User: The target is a bacterial methylated-DNA-[protein]-cysteine S-methyltransferase DNA binding domain-containing protein.

Target sequence: MGLDRAAELMAVCERIPAGRVASYGMVGAEMGVSGLVAGKWLDRWGEQTCWWRVVGAKGYLLVARRDAGLAVVQRSMLEGEGVEFDEMGRVRGEYFVEGL

Starting minibinder: MSEEEAEKFLDEVIEKYAKSLSEEEKEELRETVKKYRDELINVVKEAAEKGSLKEKLKVIMSKAPEYHKDPELKHLVRILAFIHEAFKEAAKQ

A model of the two together, with the target as the first chain:
Amino acid sequence: MGLDRAAELMAVCERIPAGRVASYGMVGAEMGVSGLVAGKWLDRWGEQTCWWRVVGAKGYLLVARRDAGLAVVQRSMLEGEGVEFDEMGRVRGEYFVEGL
Amino acid sequence: MSEEEAEKFLDEVIEKYAKSLSEEEKEELRETVKKYRDELINVVKEAAEKGSLKEKLKVIMSKAPEYHKDPELKHLVRILAFIHEAFKEAAKQ
Repeated sequence: MGLDRAAELMAVCERIPAGRVASYGMVGAEMGVSGLVAGKWLDRWGEQTCWWRVVGAKGYLLVARRDAGLAVVQRSMLEGEGVEFDEMGRVRGEYFVEGL
Repeated sequence: MSEEEAEKFLDEVIEKYAKSLSEEEKEELRETVKKYRDELINVVKEAAEKGSLKEKLKVIMSKAPEYHKDPELKHLVRILAFIHEAFKEAAKQ
């Protein structure tokens, strides 16, 4: 059961192109769960995915709540792909995919 | 940036990153650095030659998505992120 969901999570996250982001809610909707559940699955199984492309719906890097160093990695990876942040540390809305 | 300056820059970045590590993790870091030191020095030198912070960041993080998929390269990915942060800090001055 959990391994099937981990494979599905990987497949969904792979749909996010380099230089774009999706919200936890978008990932969750594609898998038939809430953004909260998608976030827990990314924490548990997301290591092998493009997890850095998943952010809060308002553009915040929510991994900072549990690991400030990981938030540094996430921001660096996104900026390296050309993603821009506003002065409040949010991914700008133009980088969000329209859908998954 | 000279080879010597890039080595010093990299060593300071690695030292800063290592402060968060256990002694066992520091051993893993040492092996990673031994294997990838020349590549990391070249990343620092190439980034230093770019005129904009945006171009520096692209150079630094270009291979991070590939490296991130290999658990043995976790330290490498984090070093790259810390190099990125060091260039951002330097640009403030």

All complexes here are modeled, so structures and binding outcomes are predicted rather than measured.

What do the binder substitutions L57Y, P65L, F82Y and H84N do together?

Advisor: Their predicted effect is positive, and this mutant becomes the template for further substitutions. In binder helix 3, L65 keeps proline's contact with target W52 and also reaches M77, while Y57 gains a hydrogen bond to the target's S76 backbone. In helix 4, Y82 newly meets target V72, but N84 loses histidine's hydrogen bond to S76. Broader nonpolar contact may explain the gain, though no single substitution can be credited.

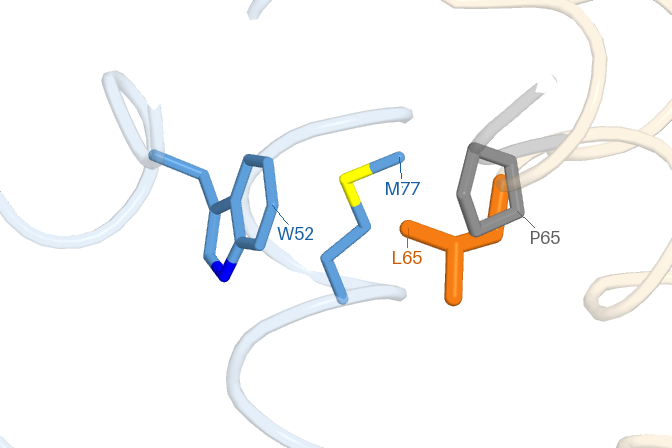
P65L beside target W52 and M77, with the old side chain gray, the new one orange and target residues blue. Dashes in these pictures mark polar contacts in a single prediction; the discussion ignores those that don't recur across predictions.

User: What about V77F?

Advisor: It is expected to enhance affinity greatly, and it is carried forward. Valine, on helix 4, touches only target V73, whereas phenylalanine spans target W52, V73 and M77 as the binder shifts position. The larger ring probably fills a hydrophobic patch that valine cannot cover.

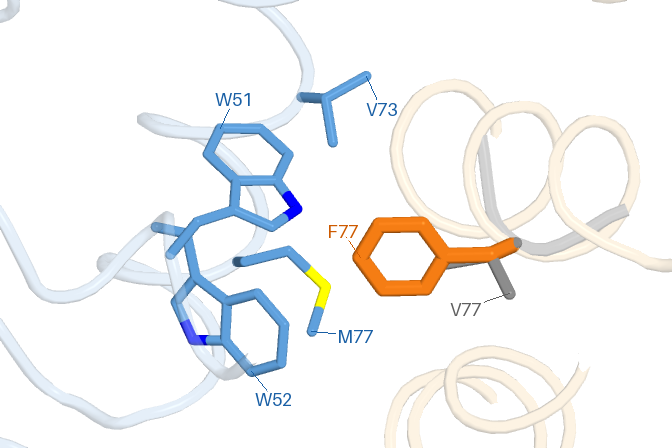
V77F with target W51, W52, V73 and M77.

User: How does K58R fare?

Advisor: The predicted effect is strongly negative, so the template stays. K58, on helix 3, has no stable target contact, and the mutant cannot be placed reliably on the target. The contacts do not explain this result.

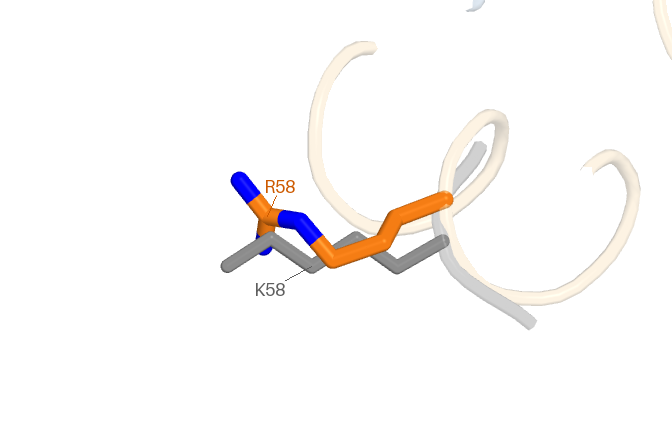
K58R on the binder.

User: And F77M, R78K and N84S?

Advisor: This mutant is expected to reduce affinity sharply and is dropped. No dependable complex emerges. It removes the F77 ring from the hydrophobic patch and replaces R78, which forms a salt bridge with target E47 and rests against L70 and V73. N84 only grazes target S76, but the individual costs cannot be separated.

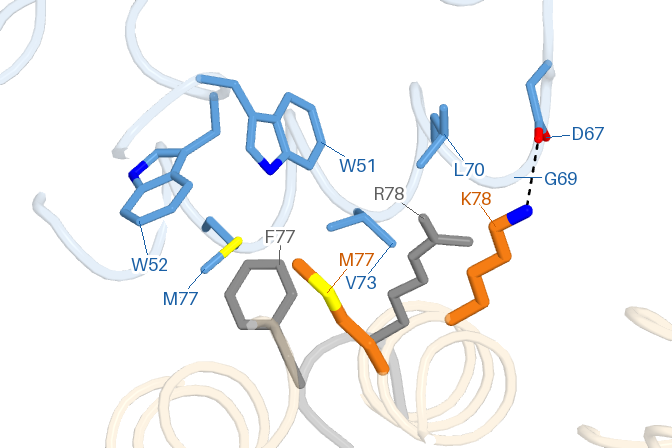
R78K and F77M with target residues including W52, L70, V73 and M77.

User: What does M61H do?

Advisor: The predicted effect is neutral, leaving the template unchanged. Like methionine, this helix 3 histidine lies against target M77, G80 and E81, and it adds a hydrogen bond to E81. Losses elsewhere, including binder F77's contact with target W52, may offset that bond.

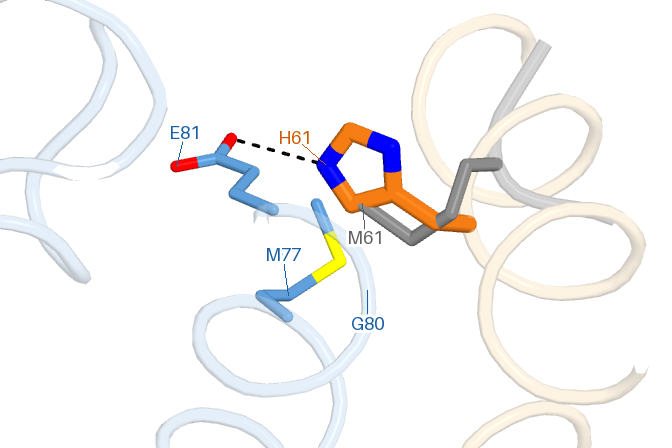
M61H with target M77, G80 and E81.

User: What happens with A81G?

Advisor: A large reduction in affinity is expected, and the template is kept. A81, on helix 4, sits against target V73 and M77, and its backbone hydrogen-bonds to S76. The mutant has no reliable binding mode. Glycine removes a methyl group and can loosen a helix, which may matter in this template.

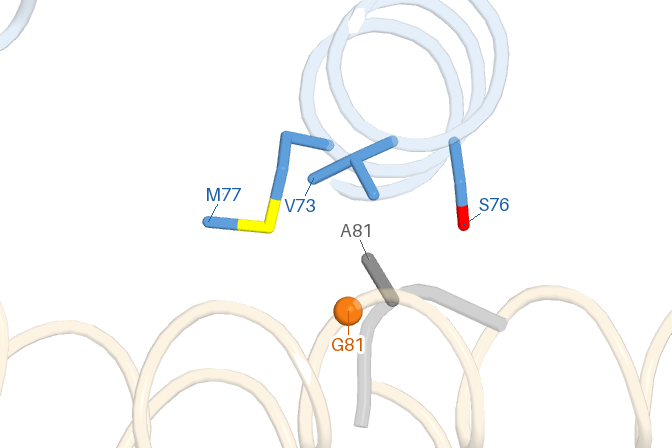
A81G with target V73, S76 and M77.

User: What if M61H, R78I and A81G are combined?

Advisor: The predicted effect is positive, and all three enter the template. H61 again hydrogen-bonds to target E81. I78 gives up arginine's salt bridge to target E47 and lies against G69 and L70, while G81 only brushes target V72, V73 and S76. Since M61H alone is neutral and A81G alone is harmful, isoleucine may change how helix 4 settles so that glycine fits, although R78I is not tested by itself.

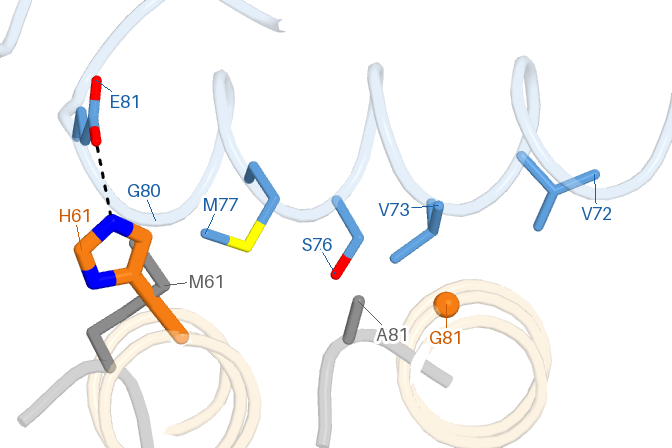
M61H and A81G with target V72, V73, S76, M77, G80 and E81.

User: What about T32S?

Advisor: Predicted affinity is about the same, so T32 stays. Neither residue at this helix 2 position makes lasting contact with the target.

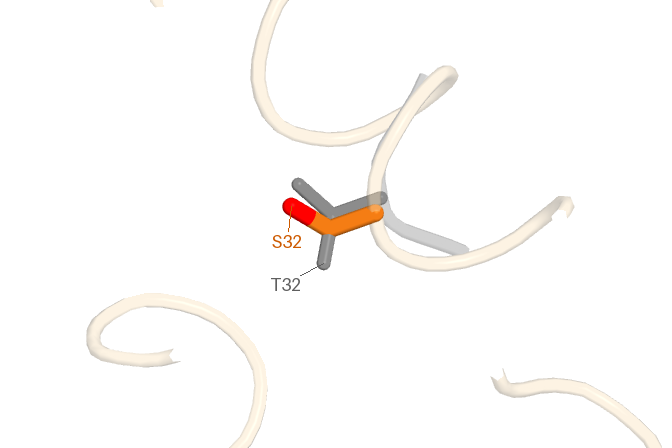
T32S on the binder.

User: And F9L?

Advisor: Its predicted effect is also neutral, and it is not adopted. This helix 1 position lies outside the interface with either side chain.

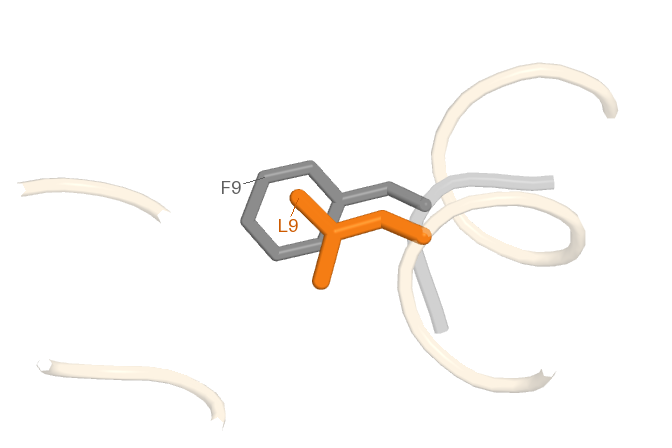
F9L on the binder.

User: How do A64F, K74N, I78N and G81F fare?

Advisor: They are expected to reduce affinity greatly and are discarded. In the template, A64 touches target M77, K74 forms a salt bridge with target D67, and I78 covers target G69 and L70. The mutant gives no trustworthy complex. The phenylalanines may crowd tight spaces, while the asparagines remove a charge and a nonpolar surface.

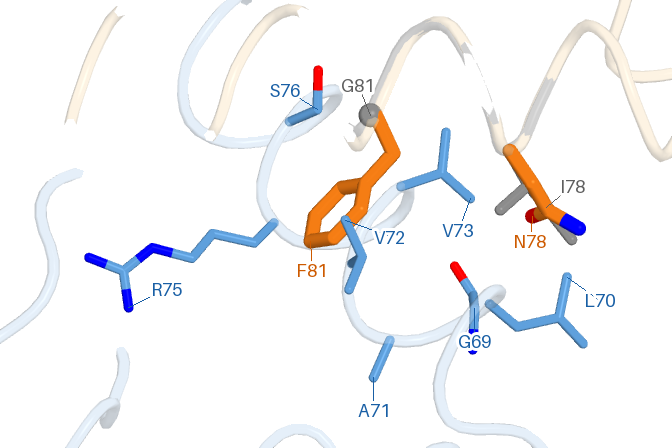
I78N and G81F with target residues including G69, L70, V72, V73 and S76.

User: What do K16E, E27K and K58R do?

Advisor: No appreciable change in affinity is predicted, and the template stands. Binder positions 16 and 27 are off the interface, and either residue at 58 merely skims target G80. The earlier K58R penalty therefore seems to depend on the surrounding sequence.

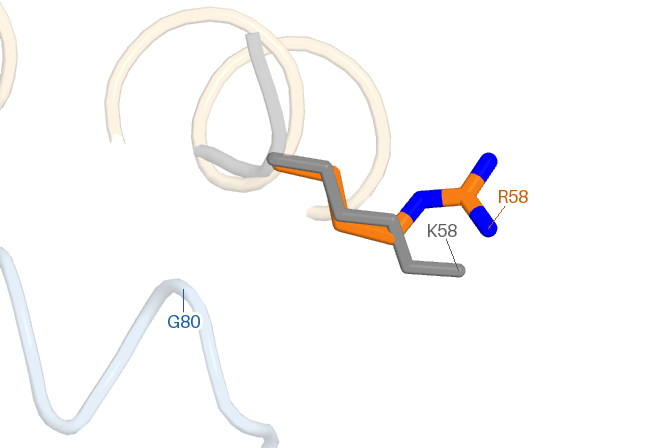
K58R near target G80.

User: What about E15K?

Advisor: The predicted effect is neutral, so E15 remains. Neither side chain engages the target from helix 1, which probably explains why reversing the charge matters little.

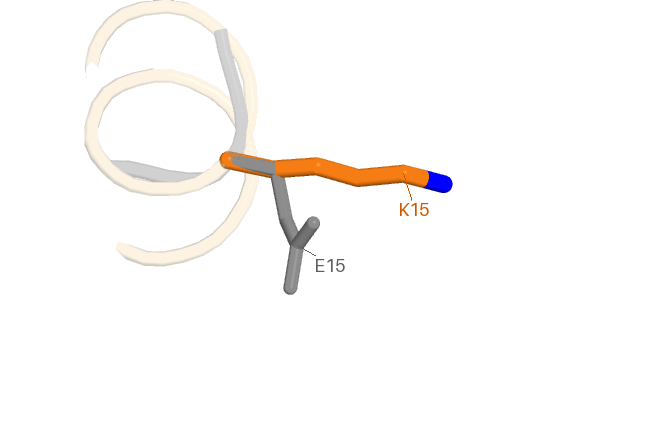
E15K on the binder.

User: What happens with L65F, F77T, Y82L and K88M?

Advisor: The predicted effect is strongly negative, and none is kept. The mutant has no convincing placement. Threonine is probably too small and polar to replace F77 against target W51, V73 and M77. However, the mutant also alters the side chains meeting target W52 and V72 and removes K88's salt bridge to target E79, so the cause is uncertain.

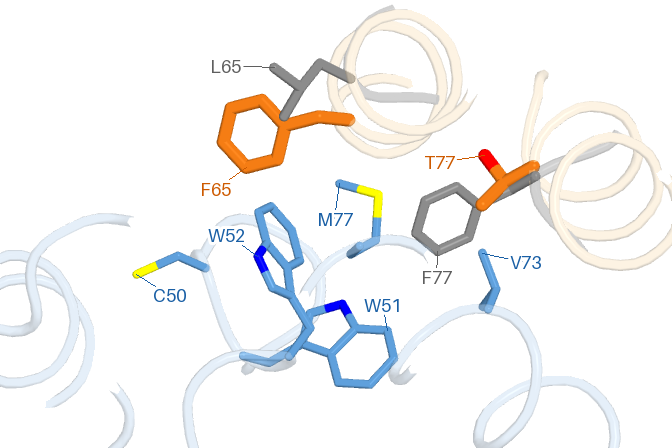
L65F and F77T with target C50, W51, W52, V73 and M77.

User: And N42E, K58R and S62K?

Advisor: Affinity is expected to stay about level, and the template is unchanged. Binder positions 42 and 62 make no persistent target contact before or after, and R58, like lysine, only grazes target G80.

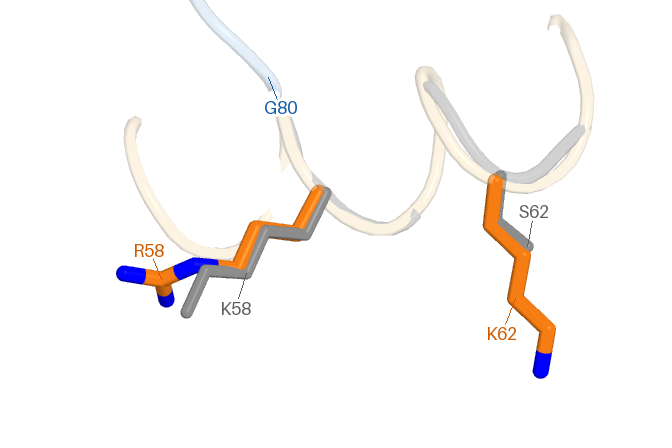
K58R and S62K with target G80.

User: How about Y57T, F77L and L80Y?

Advisor: This mutant is expected to reduce affinity and is set aside. T57 still touches target E79, and binder position 80 remains at the fringe of target S76. L77 keeps target V73 but loses W51 and M77. That narrower hydrophobic coverage is a plausible cause, though it is not isolated.

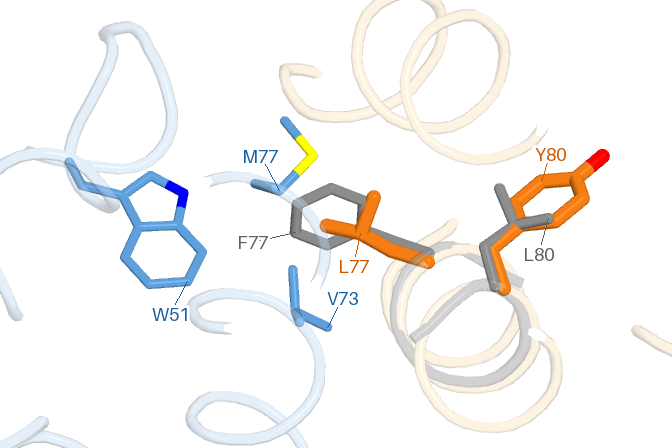
F77L and L80Y with target W51, V73 and M77.

User: What does Y57Q do?

Advisor: It is expected to enhance affinity, and it joins the template. Tyrosine simply rests against target E79, whereas glutamine hydrogen-bonds to it, suggesting that an amide suits this acidic site. Elsewhere, binder H68 regains a hydrogen bond to the target's E47 backbone, while binder K54 loses a salt bridge to target E84.

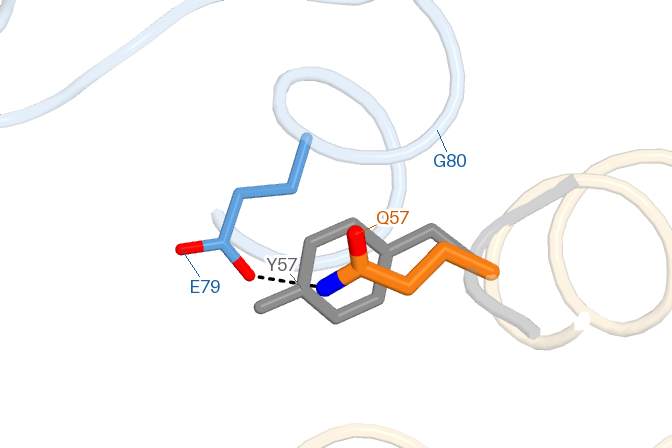
Y57Q with target E79 and G80.

User: What about F77V, I78R and G81S?

Advisor: Their predicted effect is strongly negative, so the template holds. The binder shifts, V77 reaches only target V73, and neither R78 nor S81 keeps a stable contact. Binder H68 and K69 also lose their hydrogen bonds to target E47 and Q48. Weaker nonpolar packing along helix 4 is a likely cause, consistent with the earlier gain from V77F alone.

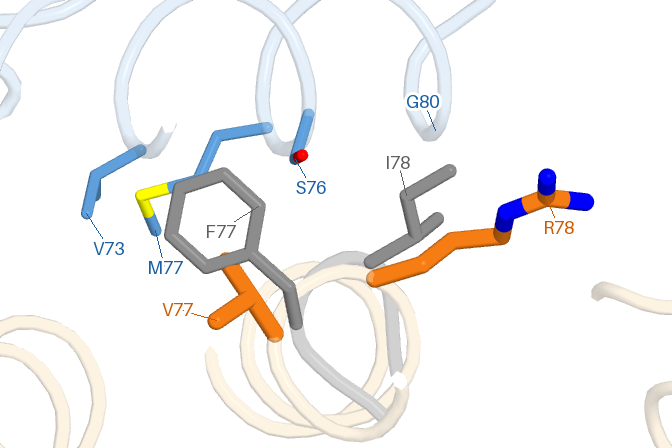
I78R and F77V with target V73, S76, M77 and G80.

User: Which design is best overall, and what does this target want from a binder?

Advisor: The best is the template that includes Y57Q, with a confidently modeled interface and predicted binding far better than at the start. It carries L57Q, M61H, P65L, V77F, R78I, A81G, F82Y and H84N.

Final sequence: MSEEEAEKFLDEVIEKYAKSLSEEEKEELRETVKKYRDELINVVKEAAEKGSLKEKQKVIHSKALEYHKDPELKHLFIILGYINEAFKEAAKQ

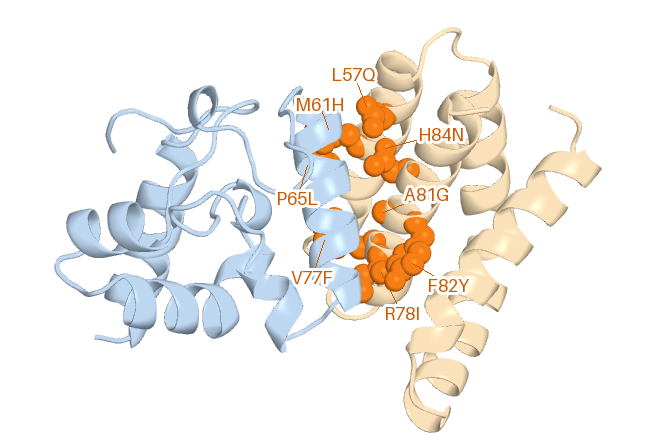
The final complex, with the target pale blue, the binder pale orange and side chains that differ from the start as orange spheres.

The predictions favor a hydrophobic center built from binder helices 3 and 4. The clearest preference is phenylalanine at 77, against target W51, V73 and M77. Around it, binder A64 and L65 meet target M77, L65 also meets W52, I78 covers target G69 and L70, and Y82 meets target V72, although these positions are only varied in combinations.

At the rim, they favor polar partners for the target's acidic residues, especially glutamine at 57 for E79. Binder N84 and K88 also pair with target E79, H61 with E81 and K74 with D67, though an added hydrogen bond does not always bring a predicted gain.

They disfavor smaller, nonaromatic residues at binder position 77, and bulk at 64 and 81 combined with asparagines at 74 and 78. Glycine at 81 is favored only alongside H61 and I78, and the substitutions tried in helices 1 and 2 offer no predicted benefit.